Side-chain preferences of a minibinder against a Selaginella repeat protein

A tyrosine set in a loop, just ahead of an aspartate and an arginine, is the most distinctive residue of the site examined here. It belongs to the pentacotripeptide-repeat region of a PRORP domain-containing protein from Selaginella moellendorffii, the target of a 67-residue minibinder. All structures and binding effects described here are computed, and none has been measured.

Target sequence: MINAYGKAGHIEKTRKIFDYLQEKKLVSWNSMLSVYSHHGLLDEARIVFEEMPERDTISWNSMLAAYIQSGNLREALSLLERMPRKNLVSYNLILSALAAQGEVDDSHFLFKSMITDYLVTPGKQQYGCIISLFARGGYDRSCKELIDTMPFFPDTHDWTCLASANRIYKSNSLGMGHHNTRKTNAN

Starting binder sequence: MTEEEKIKKLIKEHEEDIKQLKKAYKEKIKYLKEQGEDEEAVKQVFENYLVFLKVFLLMLEEKLERL

The two are predicted to dock like this:
Amino acid sequence: MINAYGKAGHIEKTRKIFDYLQEKKLVSWNSMLSVYSHHGLLDEARIVFEEMPERDTISWNSMLAAYIQSGNLREALSLLERMPRKNLVSYNLILSALAAQGEVDDSHFLFKSMITDYLVTPGKQQYGCIISLFARGGYDRSCKELIDTMPFFPDTHDWTCLASANRIYKSNSLGMGHHNTRKTNAN
Amino acid sequence: MTEEEKIKKLIKEHEEDIKQLKKAYKEKIKYLKEQGEDEEAVKQVFENYLVFLKVFLLMLEEKLERL
Repeated sequence: MINAYGKAGHIEKTRKIFDYLQEKKLVSWNSMLSVYSHHGLLDEARIVFEEMPERDTISWNSMLAAYIQSGNLREALSLLERMPRKNLVSYNLILSALAAQGEVDDSHFLFKSMITDYLVTPGKQQYGCIISLFARGGYDRSCKELIDTMPFFPDTHDWTCLASANRIYKSNSLGMGHHNTRKTNAN
Repeated sequence: MTEEEKIKKLIKEHEEDIKQLKKAYKEKIKYLKEQGEDEEAVKQVFENYLVFLKVFLLMLEEKLERL
């Protein structure tokens, strides 16, 4: 019920139904949180999240999405660290945001955490996010290697990313110039 | 830290992570064989993880090369 009204974009009507409930169950709380998150209403989402008597992975992922939707990637990363349990949805939300912003260093940390700390096996979607991230950085050799070695068949998106990576690398090389070995002595 | 020094540190950490993953995998496979259990699922999970780790290492090396 709450989700159906939220899809219609009637936030106030959804809130009235939520307030009418005699006893609010986890599903009801999560539905309200999802409505606020979808509409980018971070403050409202945060208030609901803090009022919840208990939270599950859906609750935490909705809050992650709210931070990401509001452009607060740093806060989303902090929240991910605090989550008691993470799943593929959790990592996919963050990986997609990192890929969109070209944040290679943060992606390295997140990827390590995904595998070593939380035992979440990467799927096709996670490989796609990393391919896109490498492409935005112009890391065409790494992008090709990932496509060639991943345990999934490449799709049109993956090949488009590789082509983009090649163009970005060539543009950066021509525009920036490469430093020779003198730089290694300076460091 | 310079960008170059930061990347070199990450490469070393990543190489150690690969080494530890390989060690943990060998120990788990040995245990499963001793118990007479099927090892194929663990092998597939390990190989998936190893692909990710090796490609991230390659990306870090590519980033360092292009500084």

That tyrosine, Tyr139, meets Met59, Glu62 and Lys63 on the binder's second helix. The same helix lays Phe52, Val55 and Phe56 against a hydrophobic target surface that includes Phe111, Ile130 and Phe134, while the first helix reaches the target's His108 and Lys112. Each mutant is made from, and compared with, the best design so far, called the reference. Substitutions always refer to the binder.

The first mutant is E3K+K63R. Glu3, on the first helix, lies near the like charge of target Asp105, whereas Lys63 forms a salt bridge with that aspartate and rests against Tyr139. Predicted affinity is about the same, so the starting design remains the reference. Lys3 makes no lasting contact, and Arg63 keeps the lysine's partners while adding target Val104. Relieving the repulsion while conserving the positive charge apparently offers little.

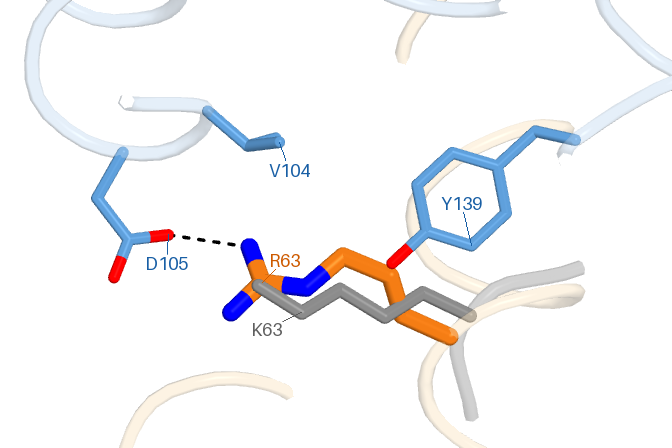
K63R beside target Val104, Asp105 and Tyr139, with the old side chain in gray, the new one in orange and target residues in blue. Only one of the repeated predictions is pictured each time, with dashes for its possible hydrogen bonds; the text counts only contacts that most of the models share.

F52W+E65D alters the second helix, where Phe52 lies against target Phe111, Ile115, Pro122, Gln126 and Tyr127, and Glu65 pairs with Arg141. The mutant comes out level in the prediction and is set aside. Trp52 exchanges Ile115 for Ile130, and Asp65 retains the salt bridge, which suggests that the site accommodates a larger ring without profiting from it.

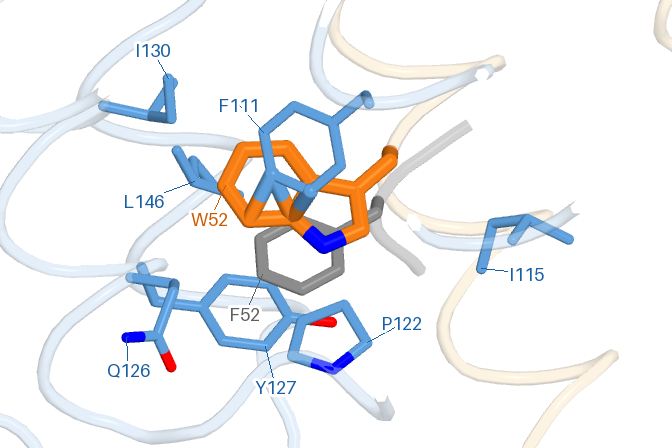
F52W among target residues including Phe111, Ile115, Pro122, Tyr127 and Ile130.

L10Y replaces a first-helix leucine that touches target His108. The modelled interface neither improves nor deteriorates, and the leucine stays. Tyr10 leans on target Asp105 instead, probably trading one peripheral contact for another of similar worth.

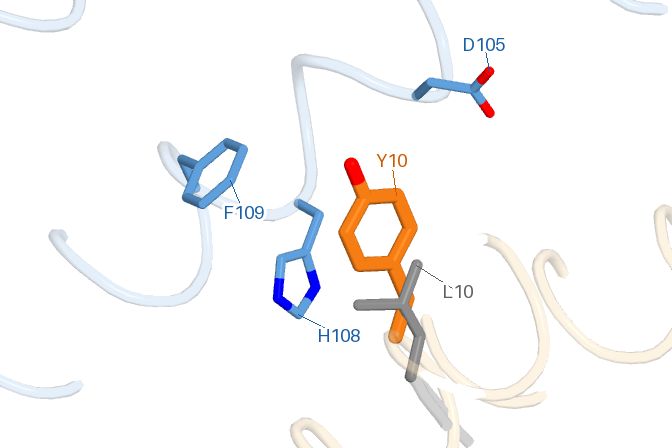
L10Y with target Asp105, His108 and Phe109.

F52I removes the aromatic ring that sits among target Phe111, Ile115, Pro122, Gln126 and Tyr127. Predicted affinity is higher, and this mutant becomes the reference. Ile52 keeps Phe111, Pro122 and Tyr127, gives up Ile115 and Gln126, and reaches Ile130. Tryptophan also reaches Ile130 without evident benefit, so that contact alone is an unlikely explanation. The branched aliphatic shape may simply fit this hydrophobic patch better than either ring.

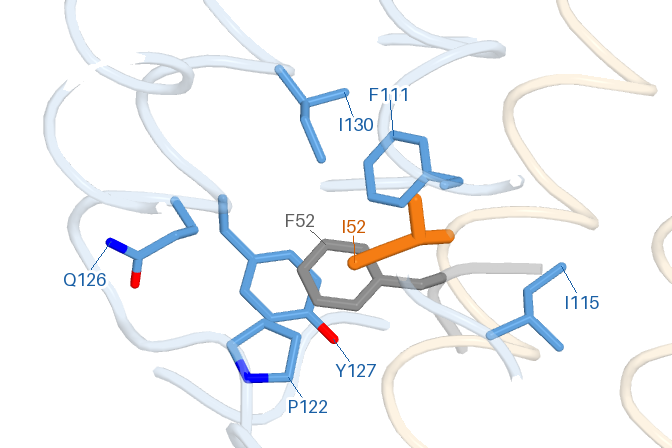
F52I with target Phe111, Ile115, Pro122, Gln126, Tyr127 and Ile130.

In L21K+E62M, the first-helix leucine being replaced only grazes target Ile115. Glu62 lies against target Tyr139, pairs with Arg141, and hydrogen-bonds to Ser142 and to the backbone from Asp140 to Ser142. The mutant is expected to be a weaker binder and is dropped. Lys21 has no stable partner, while Met62 touches Tyr139, Arg141 and Tyr169 without any polar bonds. Salt bridges from binder Lys63 and Arg66 also disappear, as does a hydrogen bond from Asn48. Methionine's inability to replace the carboxylate is the likely cause, although the substitutions are not separated.

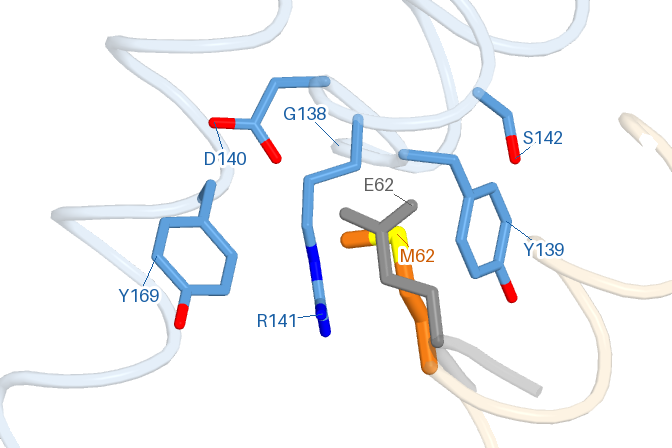
E62M beside the target stretch from Gly138 to Ser142, and Tyr169.

V45A+N48G shortens two second-helix residues. Val45 brushes target Tyr118 and Thr121, while Asn48 touches Pro122 and hydrogen-bonds to Tyr127 through both side chain and backbone. The prediction shows no appreciable change, and the reference stands. Ala45 settles against Thr121 and Gly48 keeps the backbone bond. Elsewhere, binder Asp17 gains a hydrogen bond to target His108 and Lys63 loses its salt bridge. The asparagine side chain seems dispensable in this setting.

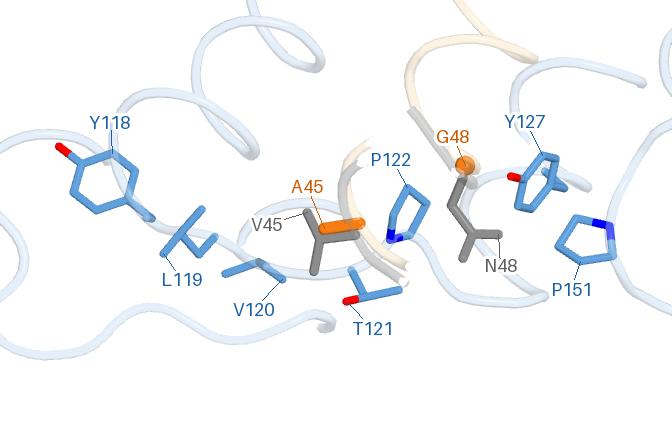
N48G and V45A near target residues including Tyr118, Thr121, Pro122 and Tyr127.

F46Y adds a hydroxyl to a second-helix residue with no persistent target contact. Predicted affinity is essentially unchanged, and the substitution is not kept. Tyr46 likewise stays clear of the target, which probably explains the indifference, although binder Phe56 gains target Leu133 and the bridge from Lys63 to Asp105 again lapses.

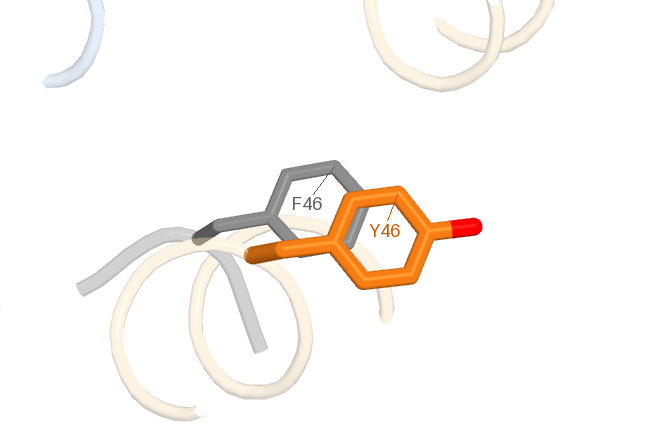
F46Y, with no target residue near enough to be drawn.

D17E+L58H involves both helices: Asp17 rests on target Lys112, and Leu58 on Ser142 and Glu145. The mutant comes out behind in the prediction and is discarded. This happens even though Glu17 forms a salt bridge with Lys112 and His58 a hydrogen bond with Glu145. Position 58 no longer touches Ser142, binder Ile52 loses Ile130, and Asn48 loses a hydrogen bond to Tyr127. New polar bonds, which must compete with water, may not repay the disturbed packing, but neither substitution can be blamed alone.

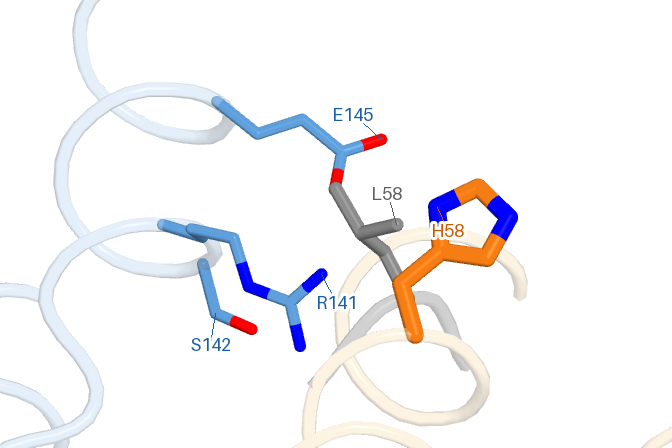
L58H with target Arg141, Ser142 and Glu145.

E65N neutralizes the glutamate near the binder's C-terminus that pairs with target Arg141. The mutant is expected to bind about as well as the reference, which is retained. Asn65 has no lasting contact, so the salt bridge appears to contribute little.

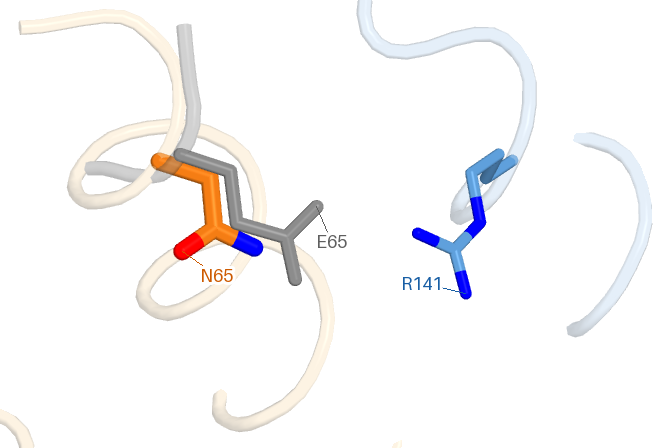
E65N and target Arg141.

E65V puts a hydrophobic side chain in place of the same partner of Arg141. Here too the prediction is level, and Glu65 stays. Val65 does not engage the target, and binder His14 loses its packing against His108. Tolerance of aspartate, asparagine and valine suggests an exposed position where water weakens any ion pair.

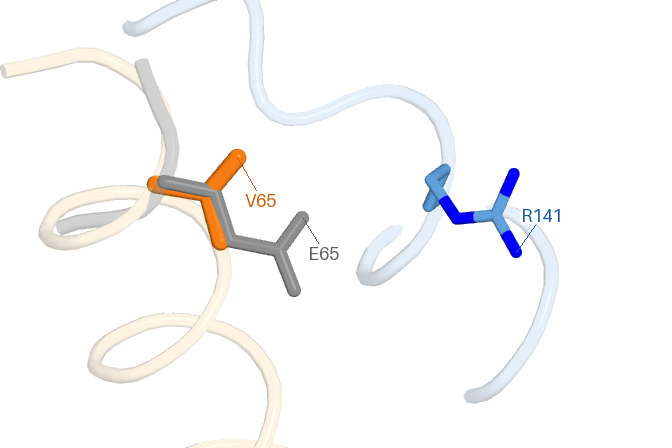
E65V and target Arg141.

V42I+I52F combines a change at second-helix Val42, which has no regular target partner, with replacement of the isoleucine that contacts target Phe111, Pro122, Tyr127 and Ile130. The modelled interface deteriorates, leaving the reference in place. Ile42 finds no partner either, while Phe52 gains Leu146 and loses Pro122. Binder Val55 and Phe56 lose target Phe134 and Ile130, respectively. In agreement with the isolated F52I result, the ring seems to hinder the packing of its neighbours.

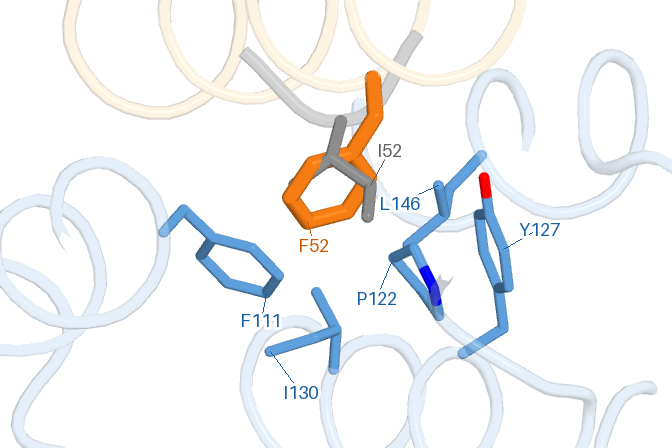
I52F among target Phe111, Pro122, Tyr127, Ile130 and Leu146.

V45A+V51I exchanges two second-helix valines, the former in light contact with target Tyr118 and Thr121 and the latter against Thr149. This mutant comes out ahead in the prediction, and both substitutions enter the reference. Ala45 only skims Thr121, Ile51 still meets Thr149, and binder Phe56 gains target Leu133. The extra carbon at position 51 may fill space more snugly. However, the contacts change little, and V45A has otherwise appeared only alongside N48G, so the credit cannot be divided.

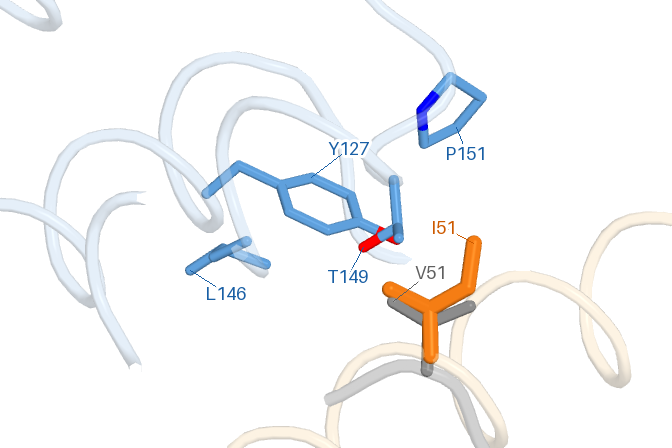
V51I with target Tyr127, Leu146, Thr149 and Pro151.

V55I+K63Q acts on Val55, which sits against target Phe134, Ser142 and Leu146, and on Lys63, which in this reference touches only Tyr139. Predicted affinity is far lower, and the pair is rejected. Ile55 trades Ser142 for Glu145, while Gln63 keeps Tyr139 and hydrogen-bonds to Asp105. Across the binder, His14 loses its hydrogen bond to His108, Phe56 its contact with Leu133, and Glu62 its salt bridge with Arg141. Added bulk at position 55 could be shifting the helix, though the lost charge at 63 may also matter.

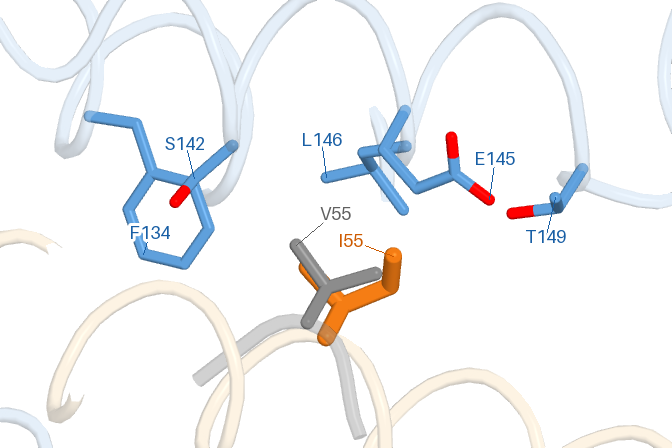
V55I with target Phe134, Ser142, Glu145, Leu146 and Thr149.

A24M+N48G lengthens a first-helix alanine that has no steady contact and removes the asparagine that lies against target Pro122 and hydrogen-bonds to Tyr127. The modelled interface is about as good as before, so neither substitution is carried forward. Met24 reaches target Tyr118, and Gly48 retains only glancing contacts. New interactions of binder Leu10, Glu13 and Asp17 with target His108 or Ile115 may offset the loss.

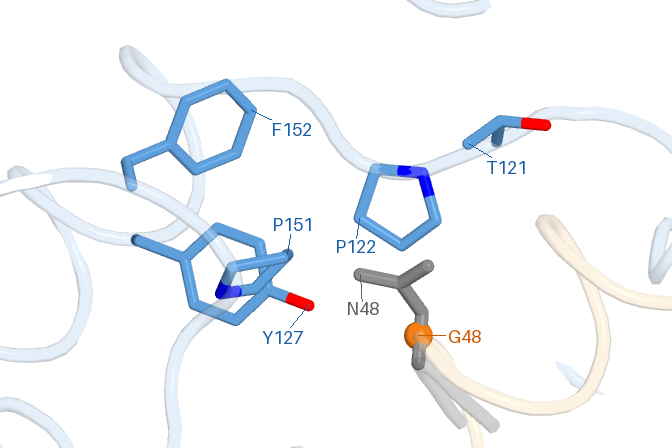
N48G near target Thr121, Pro122, Tyr127, Pro151 and Phe152.

N48V+E62Y replaces two hydrogen-bonding residues, Asn48 at target Tyr127 and Glu62 at the stretch from Asp140 to Ser142. The mutant is expected to be a much weaker binder and is not adopted. Val48 touches Pro122 and Tyr127, and Tyr62 touches Tyr139 and Tyr169, but neither keeps its polar bonds. Binder Ile52 also parts from Pro122 and Tyr127. Since glycine is tolerated at 48 and both mutants lacking Glu62 fall behind, loss of the glutamate is the stronger suspect, although valine may carry its own cost.

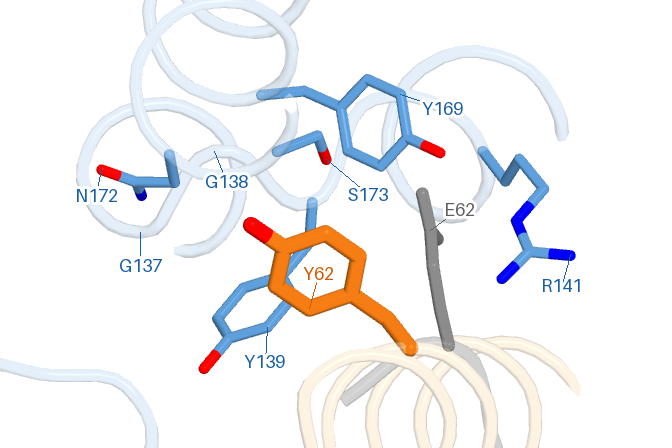
E62Y near target residues including Tyr139, Arg141, Tyr169 and Asn172.

K6Y+K63F turns two lysines into aromatic residues. Lys6, on the first helix, has no settled partner, and Lys63 lies along target Tyr139. The mutant comes out far behind in the prediction, and both lysines remain. Tyr6 contacts target Asp105, Phe63 contacts Val104 and Tyr139, and binder Asn48 loses its packing against Tyr127. These contacts hardly explain so large a drop. Removing positive charge near Asp105 is one possibility, consistent with the results for arginine and glutamine at position 63.

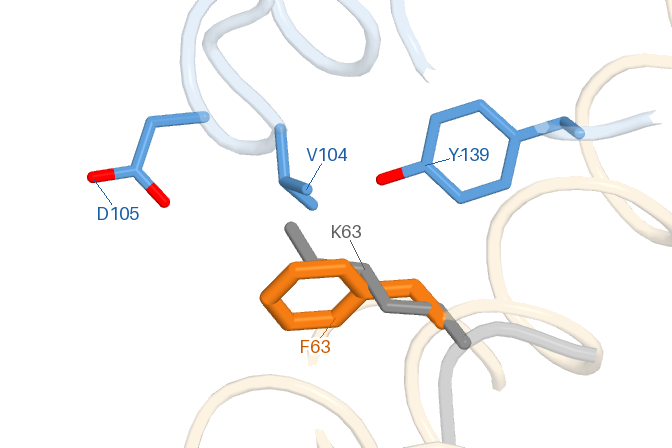
K63F with target Val104, Asp105 and Tyr139.

A24R+L60A changes one residue on each helix, neither in sustained contact with the target. The modelled interface improves, and the mutant becomes the reference. Arg24 lightly touches target Ile115, Thr116 and Tyr118, Ala60 remains out of contact, and binder Ile51 gains Tyr127. Such modest changes leave the cause unclear, and either substitution could be responsible.

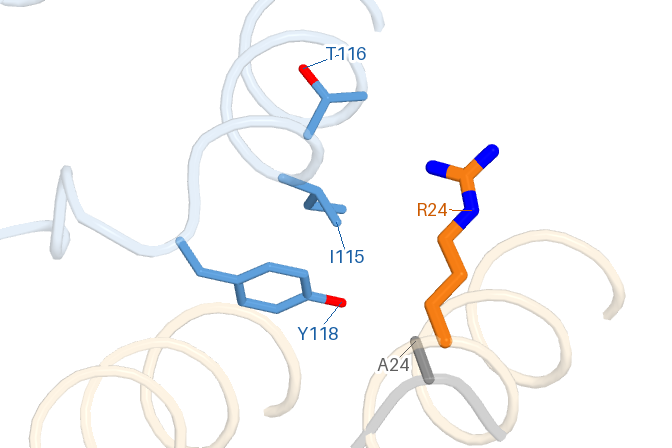
A24R beside target Ile115, Thr116 and Tyr118.

This design, A24R+V45A+V51I+I52 in place of Phe52 and L60A, is the best overall, with a predicted affinity far higher than that of the start and a confidently modelled interface. It accumulates F52I, then V45A+V51I, then A24R+L60A.

Final binder sequence: MTEEEKIKKLIKEHEEDIKQLKKRYKEKIKYLKEQGEDEEAVKQAFENYLIILKVFLLMAEEKLERL

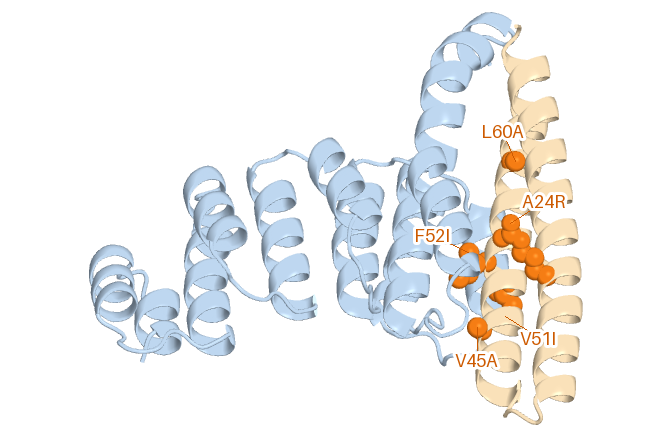
The final complex, with the target in pale blue, the binder in pale orange and side chains that differ from the start as orange spheres.

The predictions favor a binder whose second helix presents a closely fitted hydrophobic face. Isoleucine at 52, against target Phe111, Pro122, Tyr127 and Ile130, is the only improvement traced to a single substitution. Beside it, the favored design has isoleucine at 51 and valine at 55. Binder Tyr49, Phe56 and Met59 make extensive contacts, although no mutant tests them. At the target's Tyr139 loop, the predictions favor glutamate at 62, whose carboxylate can accept hydrogen bonds from the backbone and Ser142, together with lysine or arginine at 63.

Positions 10, 46 and 65 tolerate the replacements tried, and Arg24, Ala45 and Ala60 are supported only as members of pairs. The changes to avoid, each likewise inferred from paired substitutions, are hydrophobic or aromatic residues at 62, uncharged residues at 63, extra bulk at 55 and possibly histidine at 58. Overall, the predictions favor preserving the central packing and the hydrogen bonds of Glu62 over adding polar contacts at the rim.